# Reading a Minibinder Interface on a DUF3211 Domain, Mutation by Mutation

The target was a DUF3211 domain-containing protein from *Thermofilum* sp., and the binder was a 91-residue minibinder. Nothing here was measured in a lab: the structures were computed, and each effect was called from a structure prediction model's own score for the interface. Whether any of these designs really binds is unknown.

Target sequence: MQNFRLANPEALVDIYRRVAQEAAPAKNVSRGGADLRKLDEAGSNLELVITYVYKPGRFAKEKTVVAVVPVKRAENGVFVGEVGATVIRVLSMKKGNLEEEWSGSLEEAKAQLPEVVGAFEADMEALTKTLSKRS

Starting design: MSIEERLRAFGRAVIEKRRRGELNREAVQEIFERILGERTEDSRVNLVSAPDDFEDDSLTFIFQYIDGRRLFLYFVTISKDDEIELAVYEI

This is the structural model for those sequences.
Amino acid sequence: MQNFRLANPEALVDIYRRVAQEAAPAKNVSRGGADLRKLDEAGSNLELVITYVYKPGRFAKEKTVVAVVPVKRAENGVFVGEVGATVIRVLSMKKGNLEEEWSGSLEEAKAQLPEVVGAFEADMEALTKTLSKRS
Amino acid sequence: MSIEERLRAFGRAVIEKRRRGELNREAVQEIFERILGERTEDSRVNLVSAPDDFEDDSLTFIFQYIDGRRLFLYFVTISKDDEIELAVYEI
């Protein structure tokens, strides 16, 4: 899984949204959206936070799945999205609160949530291709 | 006005549209922009999921809320009896 690169991280969410809007439908998966979070005051450590809604079958409860992609500024000032370091979180409702049902690495999530991980990987591949053309 | 008060105001506006038979994707977007769409340098709300079918007994809307470095997911659930429930998770 290749990393994506961009000079201007403030454009990232809009580019991702266009990629997601043009993506082929994924079975049992809806694309919820994304945002970019700063982890430090300098803005050198960011996270692209992507939400998927997953319903694995007629009798299964709907799940909210959050992919957290690290986006870090390299020495040359270019931001690098470390797709392989993505953390997957699965949320469910319990007693009126959202609680984390499960979390894991992208590799661990592939075994548990193959349809969601498939959609995520396709979206990251398309994002990487789009960002490569713009550079 | 707190994010929870604004989300409840969103829910009430949705209920009002539903009671008039005017609830659709366009109405939801208008309500969202009016009630939750104002952005500041450090604060913003995004509507990340809305129901596919507004005829469902329970309508759930999912929002991402950024407040500085903190990021929250909020669920706003509207029952067929016009009750609004909020749930939150910090990412």

Residues were numbered sequentially along each chain. In the predicted complex, the starting design met the target mainly through four strands, which lay over strands of the target.

Its first strand faced a polar corner. The binder's R44 formed a salt bridge with the target's D35 and a hydrogen bond to the backbone of L36, N46 hydrogen-bonded to R17 and D35, and V48 rested on G32 and G33. On the second strand, Q64 hydrogen-bonded to the target's T51, and I66 lay against D35.

The other half was greasier. On the third strand, the binder's L71 covered the target's R37 and V49, while F75 covered T64 and L98. On the fourth, A87 touched M93, and Y89 combined hydrogen bonds to R89 and E100 with contacts to L91 and L98. Two loop residues completed the surface: R69 beside D40, and I91, whose backbone hydrogen-bonded to R37 while its side chain lay on R37 and V66.

This was the first baseline. Each variant below was compared with the baseline of its moment and replaced it only if it was predicted to be better.

## 1. R44M + L71I

Flag on R44M + L71I: possible large affinity loss, by prediction. The baseline stayed as it was.

R44, on strand 1, had supplied the salt bridge to the target's D35. L71, on strand 3, had covered R37 and V49. The model could not place the variant with confidence, so there were no new contacts to read. Methionine carries no charge, so the loss of the salt bridge probably hurt, but the pair could not show how much L71I contributed.

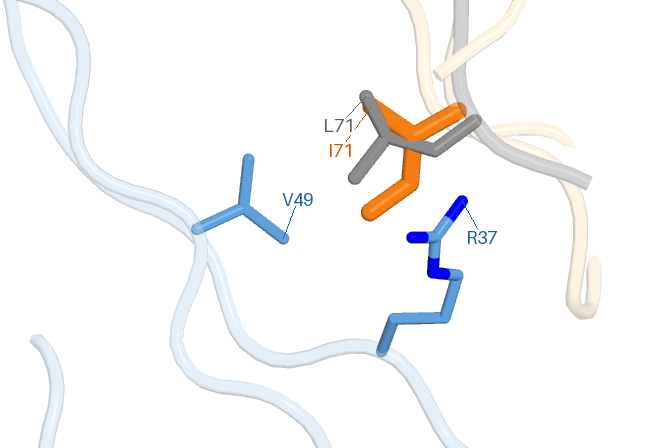
The L71I mutation, with the old side chain in gray, the new one in orange and the target's R37 and V49 in blue. These views use one predicted model apiece and draw its polar contacts as dashes; some don't hold up in repeat predictions, and the text doesn't count them.

## 2. I91T

For the I91T variant, the predicted binding affinity declined sharply, and the baseline was kept.

Residue 91 sat in a loop near the end of the binder. Its backbone hydrogen-bonded to the target's R37, and the isoleucine side chain lay against R37 and V66. No trustworthy pose came back for the threonine version. Threonine is smaller and more polar than isoleucine, so it was probably a poorer partner for a greasy residue like V66.

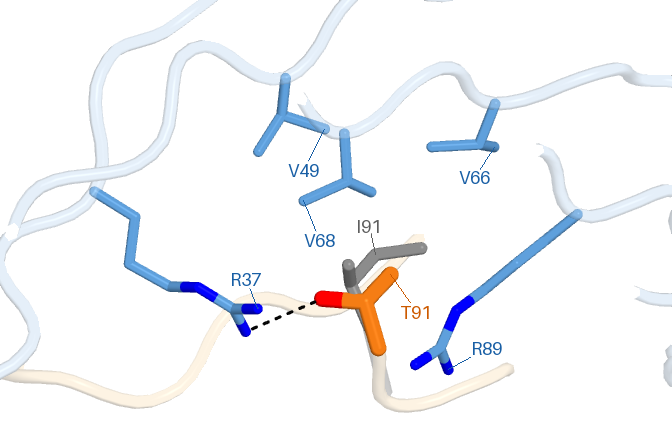
The I91T mutation beside the target's R37, V49, V66, V68 and R89.

## 3. R69I + Y89Q

If R69I + Y89Q were made, binding of this binder to the target would probably be badly compromised, according to the model. The baseline did not change.

R69 was a loop residue next to the target's D40. Y89, on strand 4, hydrogen-bonded to R89 and E100 and also lay on L91 and L98. The variant's pose was too uncertain to interpret. Glutamine can still hydrogen-bond but has no aromatic ring, so weaker cover over the two leucines was a likely cost. Replacing R69 also removed a positive charge near D40, and the two effects could not be separated.

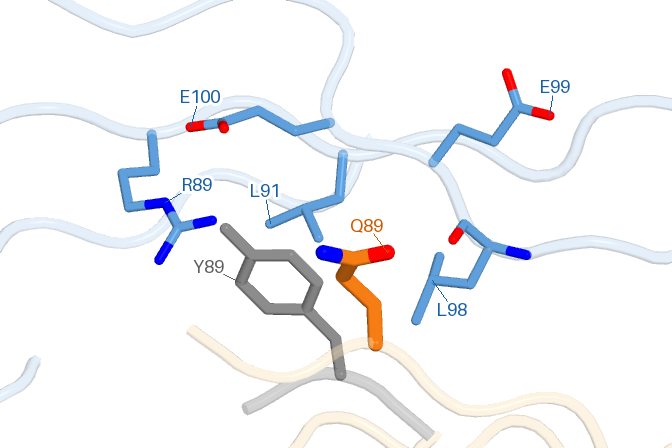
The Y89Q mutation beside the target's R89, L91, L98, E99 and E100.

## 4. F75W + Y89L

Flag on F75W + Y89L: possible affinity loss, as predicted, though a more moderate one than in the variants above. The baseline remained in place.

Here the new contacts could be read. On strand 3, F75 had lain on the target's T64 and L98; W75 hydrogen-bonded to T64 and covered M93 and L98. On strand 4, L89 still covered L91 and L98 and reached E99 and E100, but it made neither of the tyrosine's hydrogen bonds. Leucine has no polar group in its side chain, so that loss probably mattered, although F75W may have contributed.

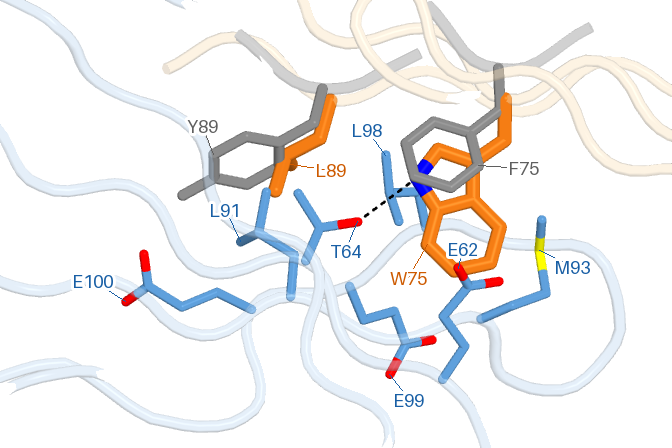
The Y89L and F75W mutations beside the target's E62, T64, L91, M93, L98, E99 and E100.

## 5. I91V

For the I91V variant, the predicted binding affinity improved, and it became the new baseline.

This returned to the loop position facing the target's R37 and V66. Valine stayed nonpolar but was one carbon smaller than isoleucine. The backbone hydrogen bond to R37 survived, while the side-chain contacts with R37 and V66 were no longer listed. The contacts therefore do not explain the gain; a slightly smaller side chain may simply have fitted better.

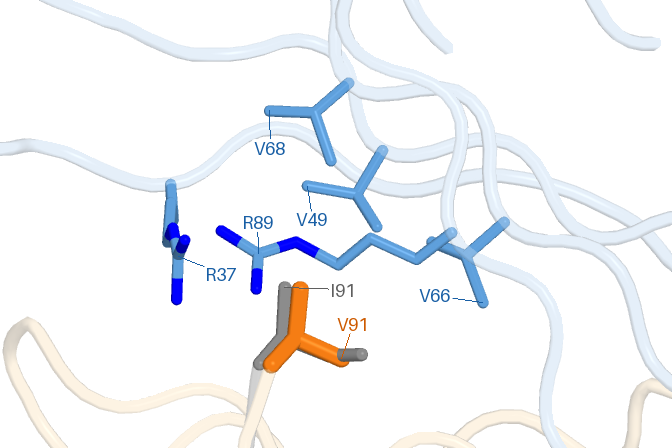
The I91V mutation beside the target's R37, V49, V66, V68 and R89.

## 6. N46R + Y89N

If N46R + Y89N were made, binding of this binder to the target would probably be severely compromised, again by prediction. The I91V design remained the baseline.

In that baseline, N46 on strand 1 hydrogen-bonded to the target's D35, and Y89 on strand 4 lay across R89, L91, L98 and E100 while hydrogen-bonding to E100. The model gave no dependable pose for the variant. Asparagine is much smaller than tyrosine and has no ring, so it probably left the target's leucines poorly covered. How much N46R added was unclear.

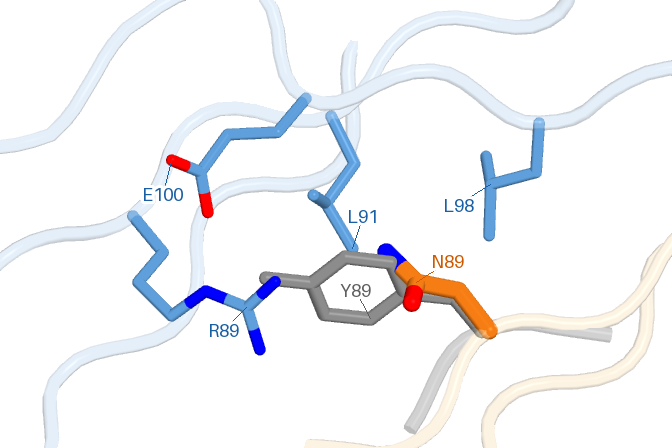
The Y89N mutation beside the target's R89, L91, L98 and E100.

## 7. L71W + Y89D

Flag on L71W + Y89D: possible large affinity loss, in the model's estimate. The baseline held.

L71 had covered the target's R37 and V49 from strand 3, and Y89 had bridged the leucines and E100 from strand 4. Neither replacement could be placed reliably. Aspartate put a negative charge where tyrosine had met the target's E100, also negative, so repulsion was a plausible cause. Because the mutations came together, this was no clean test of tryptophan at 71.

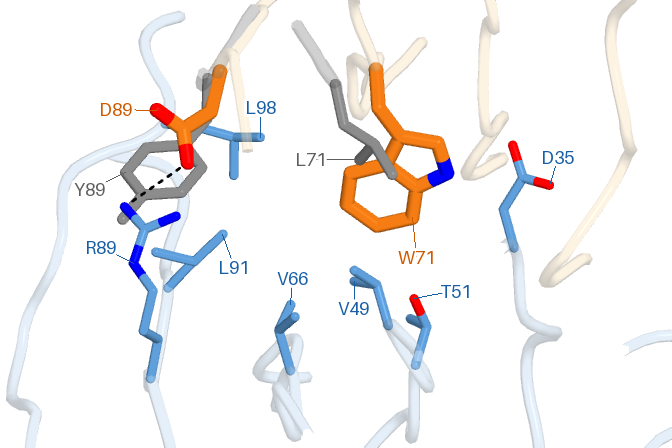
The Y89D and L71W mutations beside the target's D35, V49, T51, V66, R89, L91 and L98.

## 8. I62Y + V91S

For the I62Y + V91S variant, the predicted binding affinity declined steeply, and the baseline carried on unchanged.

I62, on strand 2, only grazed the target's V53 and T64. V91 held its backbone hydrogen bond to R37. The variant's pose was not reliable enough to compare. Serine is small and polar, so like threonine before it, it probably suited this loop position less well than a nonpolar side chain. The much larger tyrosine at 62 could also have been at fault.

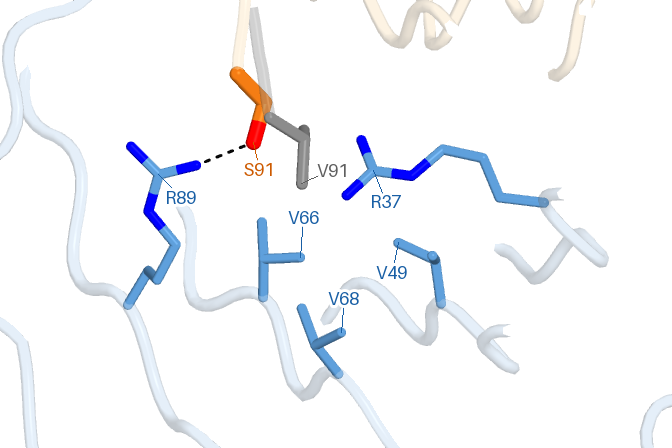
The V91S mutation beside the target's R37, V49, V66, V68 and R89.

## 9. N46E + Q64L

If N46E + Q64L were made, binding of this binder to the target would probably be heavily compromised, as modelled. The baseline was retained.

N46 had hydrogen-bonded to the target's D35. E46 gained a salt bridge with R17 but brought its negative charge close to D35. On strand 2, Q64 had hydrogen-bonded to T51 and to the backbone of V49; L64 only brushed A34, D35 and T51. Leucine's side chain cannot hydrogen-bond, so those losses probably counted, alongside any repulsion at D35.

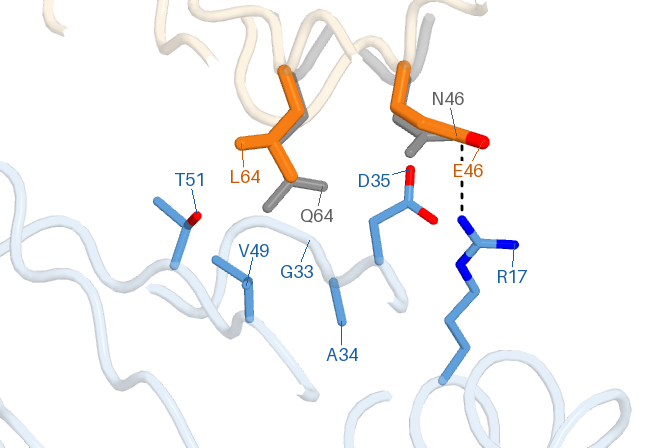
The Q64L and N46E mutations beside the target's R17, G33, A34, D35, V49 and T51.

## 10. L71M + V91W

Flag on L71M + V91W: possible large affinity loss, by the model's reckoning. The baseline stood.

Both positions lay near the target's R37: L71 touched its side chain and V49, and V91 used its backbone to hydrogen-bond to it. The prediction was too unsure to show where the new side chains went. Tryptophan is far bulkier than valine, so crowding at 91 was a reasonable suspicion, but L71M could not be cleared.

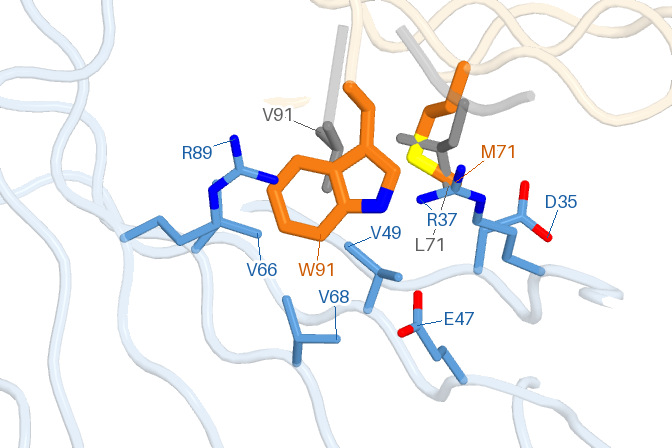
The V91W and L71M mutations beside the target's D35, R37, E47, V49, V66, V68 and R89.

## 11. N46F + I62L

For the N46F + I62L variant, the predicted binding affinity fell sharply, leaving the baseline where it was.

F46 lay on the target's R17 but lost the asparagine's hydrogen bond to D35. L62 made fuller contact with T64 than isoleucine had, and V48 gained contact with T51. Elsewhere, R44 lost its hydrogen bond to the backbone of L36, Q64 lost the one to the backbone of V49, and R69 left E41. Phenylalanine cannot replace asparagine's polar side chain, which probably weakened this polar corner.

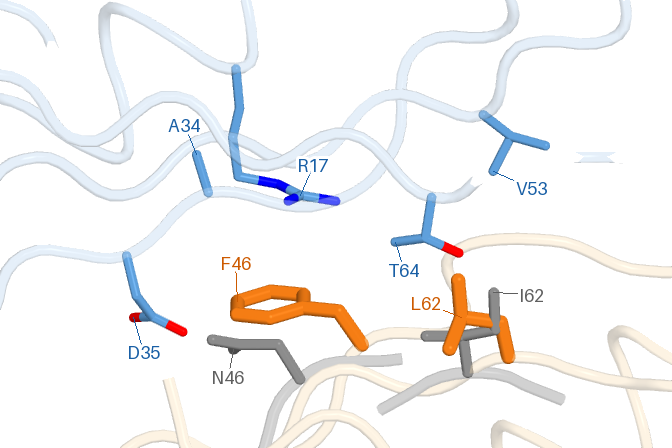
The N46F and I62L mutations beside the target's R17, A34, D35, V53 and T64.

## 12. L71I

If L71I were made, binding of this binder to the target would probably be strongly compromised, the model suggested. The baseline was not replaced.

This time the mutation stood alone. L71 had covered the target's R37 and V49, and the isoleucine version had no confidently predicted pose. Leucine and isoleucine have the same number of atoms and are both nonpolar, so size and polarity do not explain the drop. The position appeared sensitive to side-chain shape.

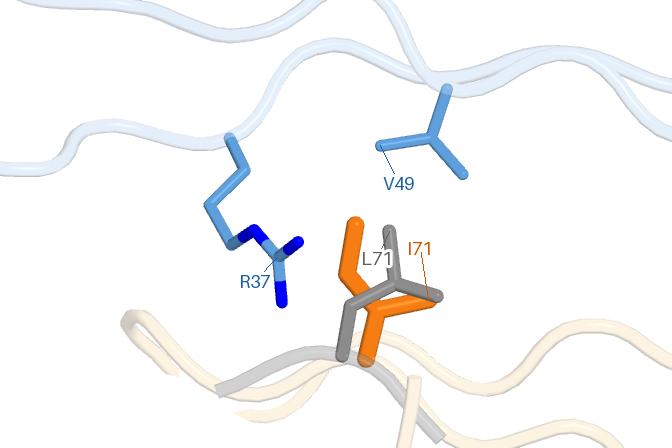
The L71I mutation on its own, beside the target's R37 and V49.

## 13. R44S + N46H

Flag on R44S + N46H: possible large affinity loss, in prediction. The baseline persisted.

Both residues sat on strand 1, facing the target's polar corner. H46 looked productive: it hydrogen-bonded to R17 and D35 and lay against both. S44, however, made only slight contact with D35, and the salt bridge and the hydrogen bond to the backbone of L36 were gone. Serine is short and uncharged, so losing R44's charge pairing was the likelier cause, though the pair did not prove it.

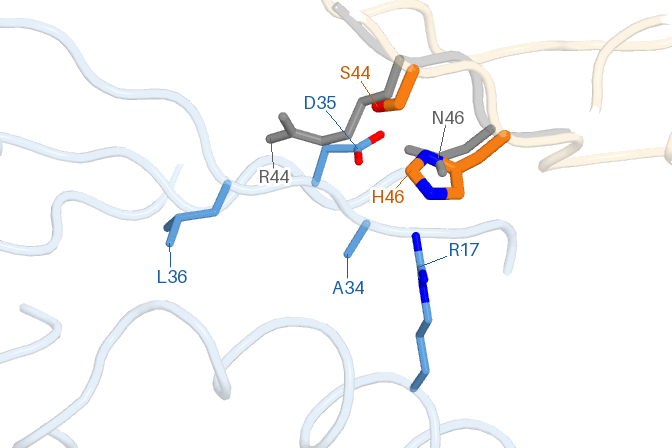
The N46H and R44S mutations beside the target's R17, A34, D35 and L36.

## 14. L73Q

For the L73Q variant, the predicted binding affinity dropped by a large margin, and the baseline was kept.

L73, in the middle of strand 3, lightly touched the target's T51, T64, V66, L91 and L98. Q73 gained a hydrogen bond to T51 and lay on L91. Meanwhile, Q64 lost its hydrogen bond to the backbone of V49, and R69 lost contact with E41. Glutamine is polar and most of these neighbors are greasy, so one new hydrogen bond probably did not repay the mismatch.

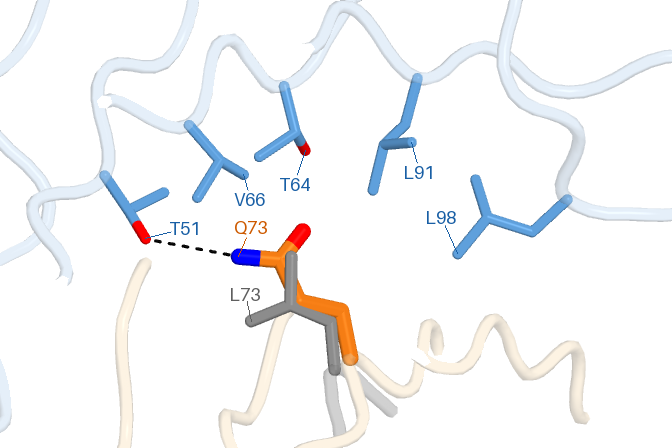
The L73Q mutation beside the target's T51, T64, V66, L91 and L98.

## 15. A87I

If A87I were made, binding of this binder to the target would probably be compromised, though less drastically than with L73Q, by the same prediction. The baseline survived.

A87, on strand 4, touched the target's M93. I87 touched M93, G96 and L98, so the variant made more contacts yet scored worse. The contacts do not explain that. Isoleucine is considerably larger than alanine, and crowding is one possible reason.

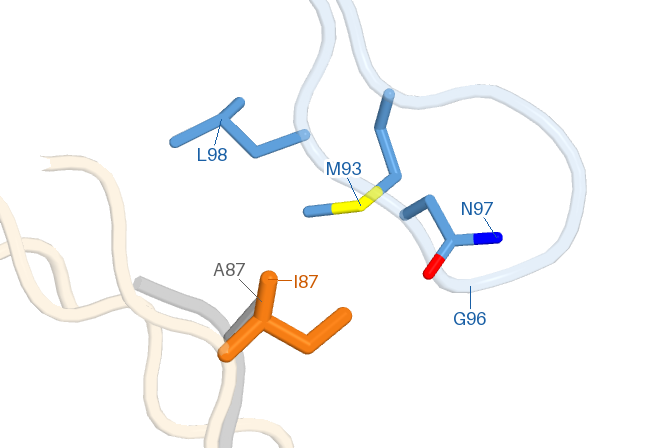
The A87I mutation beside the target's M93, G96, N97 and L98.

## 16. L71R

Flag on L71R: possible large affinity loss, as computed. The baseline was unchanged.

The leucine had rested on the target's R37 and V49. The model could not settle on a pose for the arginine version. Arginine would have placed a positive charge near R37, which is also positive, so repulsion probably contributed.

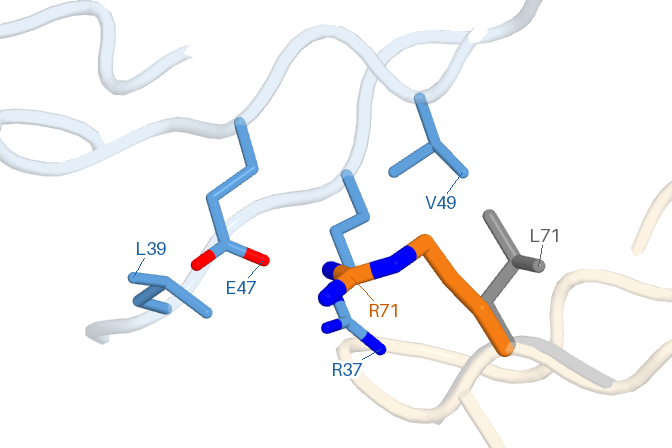
The L71R variant laid onto the earlier design's pose, with the target's R37, L39, E47 and V49.

## 17. V48A + L71F

For the V48A + L71F variant, the predicted binding affinity improved, and it became the new baseline.

On strand 3, F71 kept the leucine's contacts with the target's R37 and V49 and added D35 and L36. On strand 1, V48 had lain on G32; A48 instead formed a backbone-to-backbone hydrogen bond with G33. Nearby, Q64 exchanged its hydrogen bond to the backbone of V49 for ones to the backbones of G33 and A34. Phenylalanine's larger nonpolar surface probably helped, but the two mutations were never tested apart.

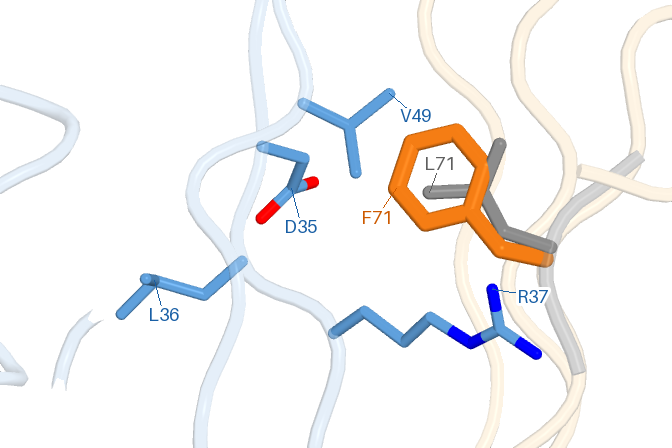
The L71F mutation beside the target's D35, L36, R37 and V49.

## 18. Q64E + F75H

If Q64E + F75H were made, binding of this binder to the target would probably be improved, the model indicated. The variant became the baseline.

E64 kept its contacts with the target's G33 and A34 and its hydrogen bond to the backbone of A34, but lost those to G33 and T51 and put a negative charge near D35. H75 hydrogen-bonded to T64 while still covering M93 and L98. A87 also gained contact with N97, whereas N46 lost a hydrogen bond to R17. Histidine is both aromatic and polar, which suits that mixed surface, so F75H may have outweighed the drawbacks at 64. The pair left this unsettled.

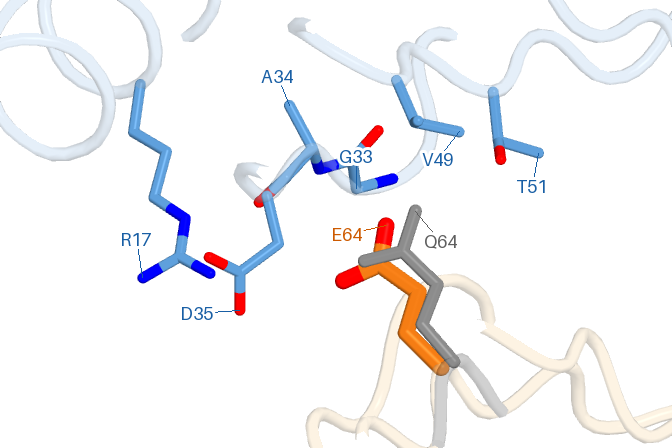
The Q64E mutation beside the target's R17, G33, A34, D35, V49 and T51.

## The final design

This last baseline was the best design overall, and was predicted to bind far better than the start. It carried I91V, V48A, L71F, Q64E and F75H.

Final design: MSIEERLRAFGRAVIEKRRRGELNREAVQEIFERILGERTEDSRVNLASAPDDFEDDSLTFIFEYIDGRRFFLYHVTISKDDEIELAVYEV

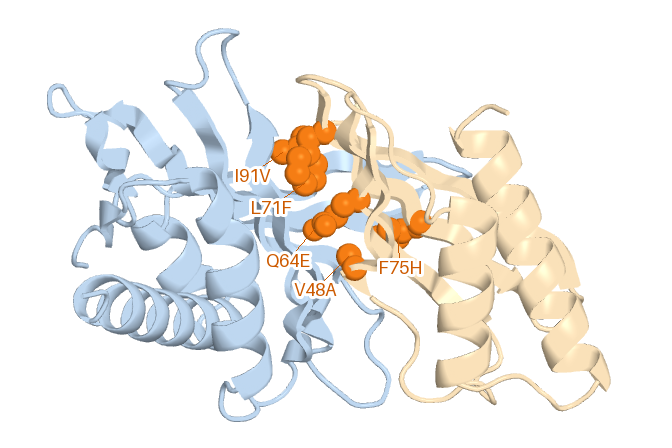
The whole final complex, with the target in pale blue, the binder in pale orange and the side chains that differ from the start shown as orange spheres.

## What this target wants from a binder

The predictions favor a polar first strand against the target's D35. Arginine at 44 supplied a salt bridge, and both variants that removed it fared far worse, though always with a second mutation. Asparagine at 46 was best left alone: R, E, F and H all appeared in losing pairs. Alanine at 48 was compatible with a backbone hydrogen bond to G33.

Position 71 favors phenylalanine over the target's R37 and V49, with the caveat that it arrived with V48A. Isoleucine and arginine failed there on their own. Position 73 favors a nonpolar side chain, since glutamine alone was costly.

Across the target's T64, M93 and L98, the predictions favor an aromatic residue at 75 that can also hydrogen-bond. Histidine did well there, but tryptophan sat in a losing pair, so those two features alone are not enough. Position 87 favors small alanine over isoleucine. Tyrosine at 89 covers L91 and L98 while hydrogen-bonding to E100, and every variant that replaced it was predicted to be worse, always alongside another mutation.

The loop position 91 favors a modest nonpolar side chain. Valine beat isoleucine, threonine failed alone, and serine and tryptophan failed in pairs. Position 64 is less certain: glutamate was tolerated within a winning pair, despite its charge near D35, while leucine appeared in a losing one.

What to avoid, then, is losing the charge pairing at D35, adding positive charge beside R37, placing polar groups against the greasy center, and judging a mutation by its number of contacts alone.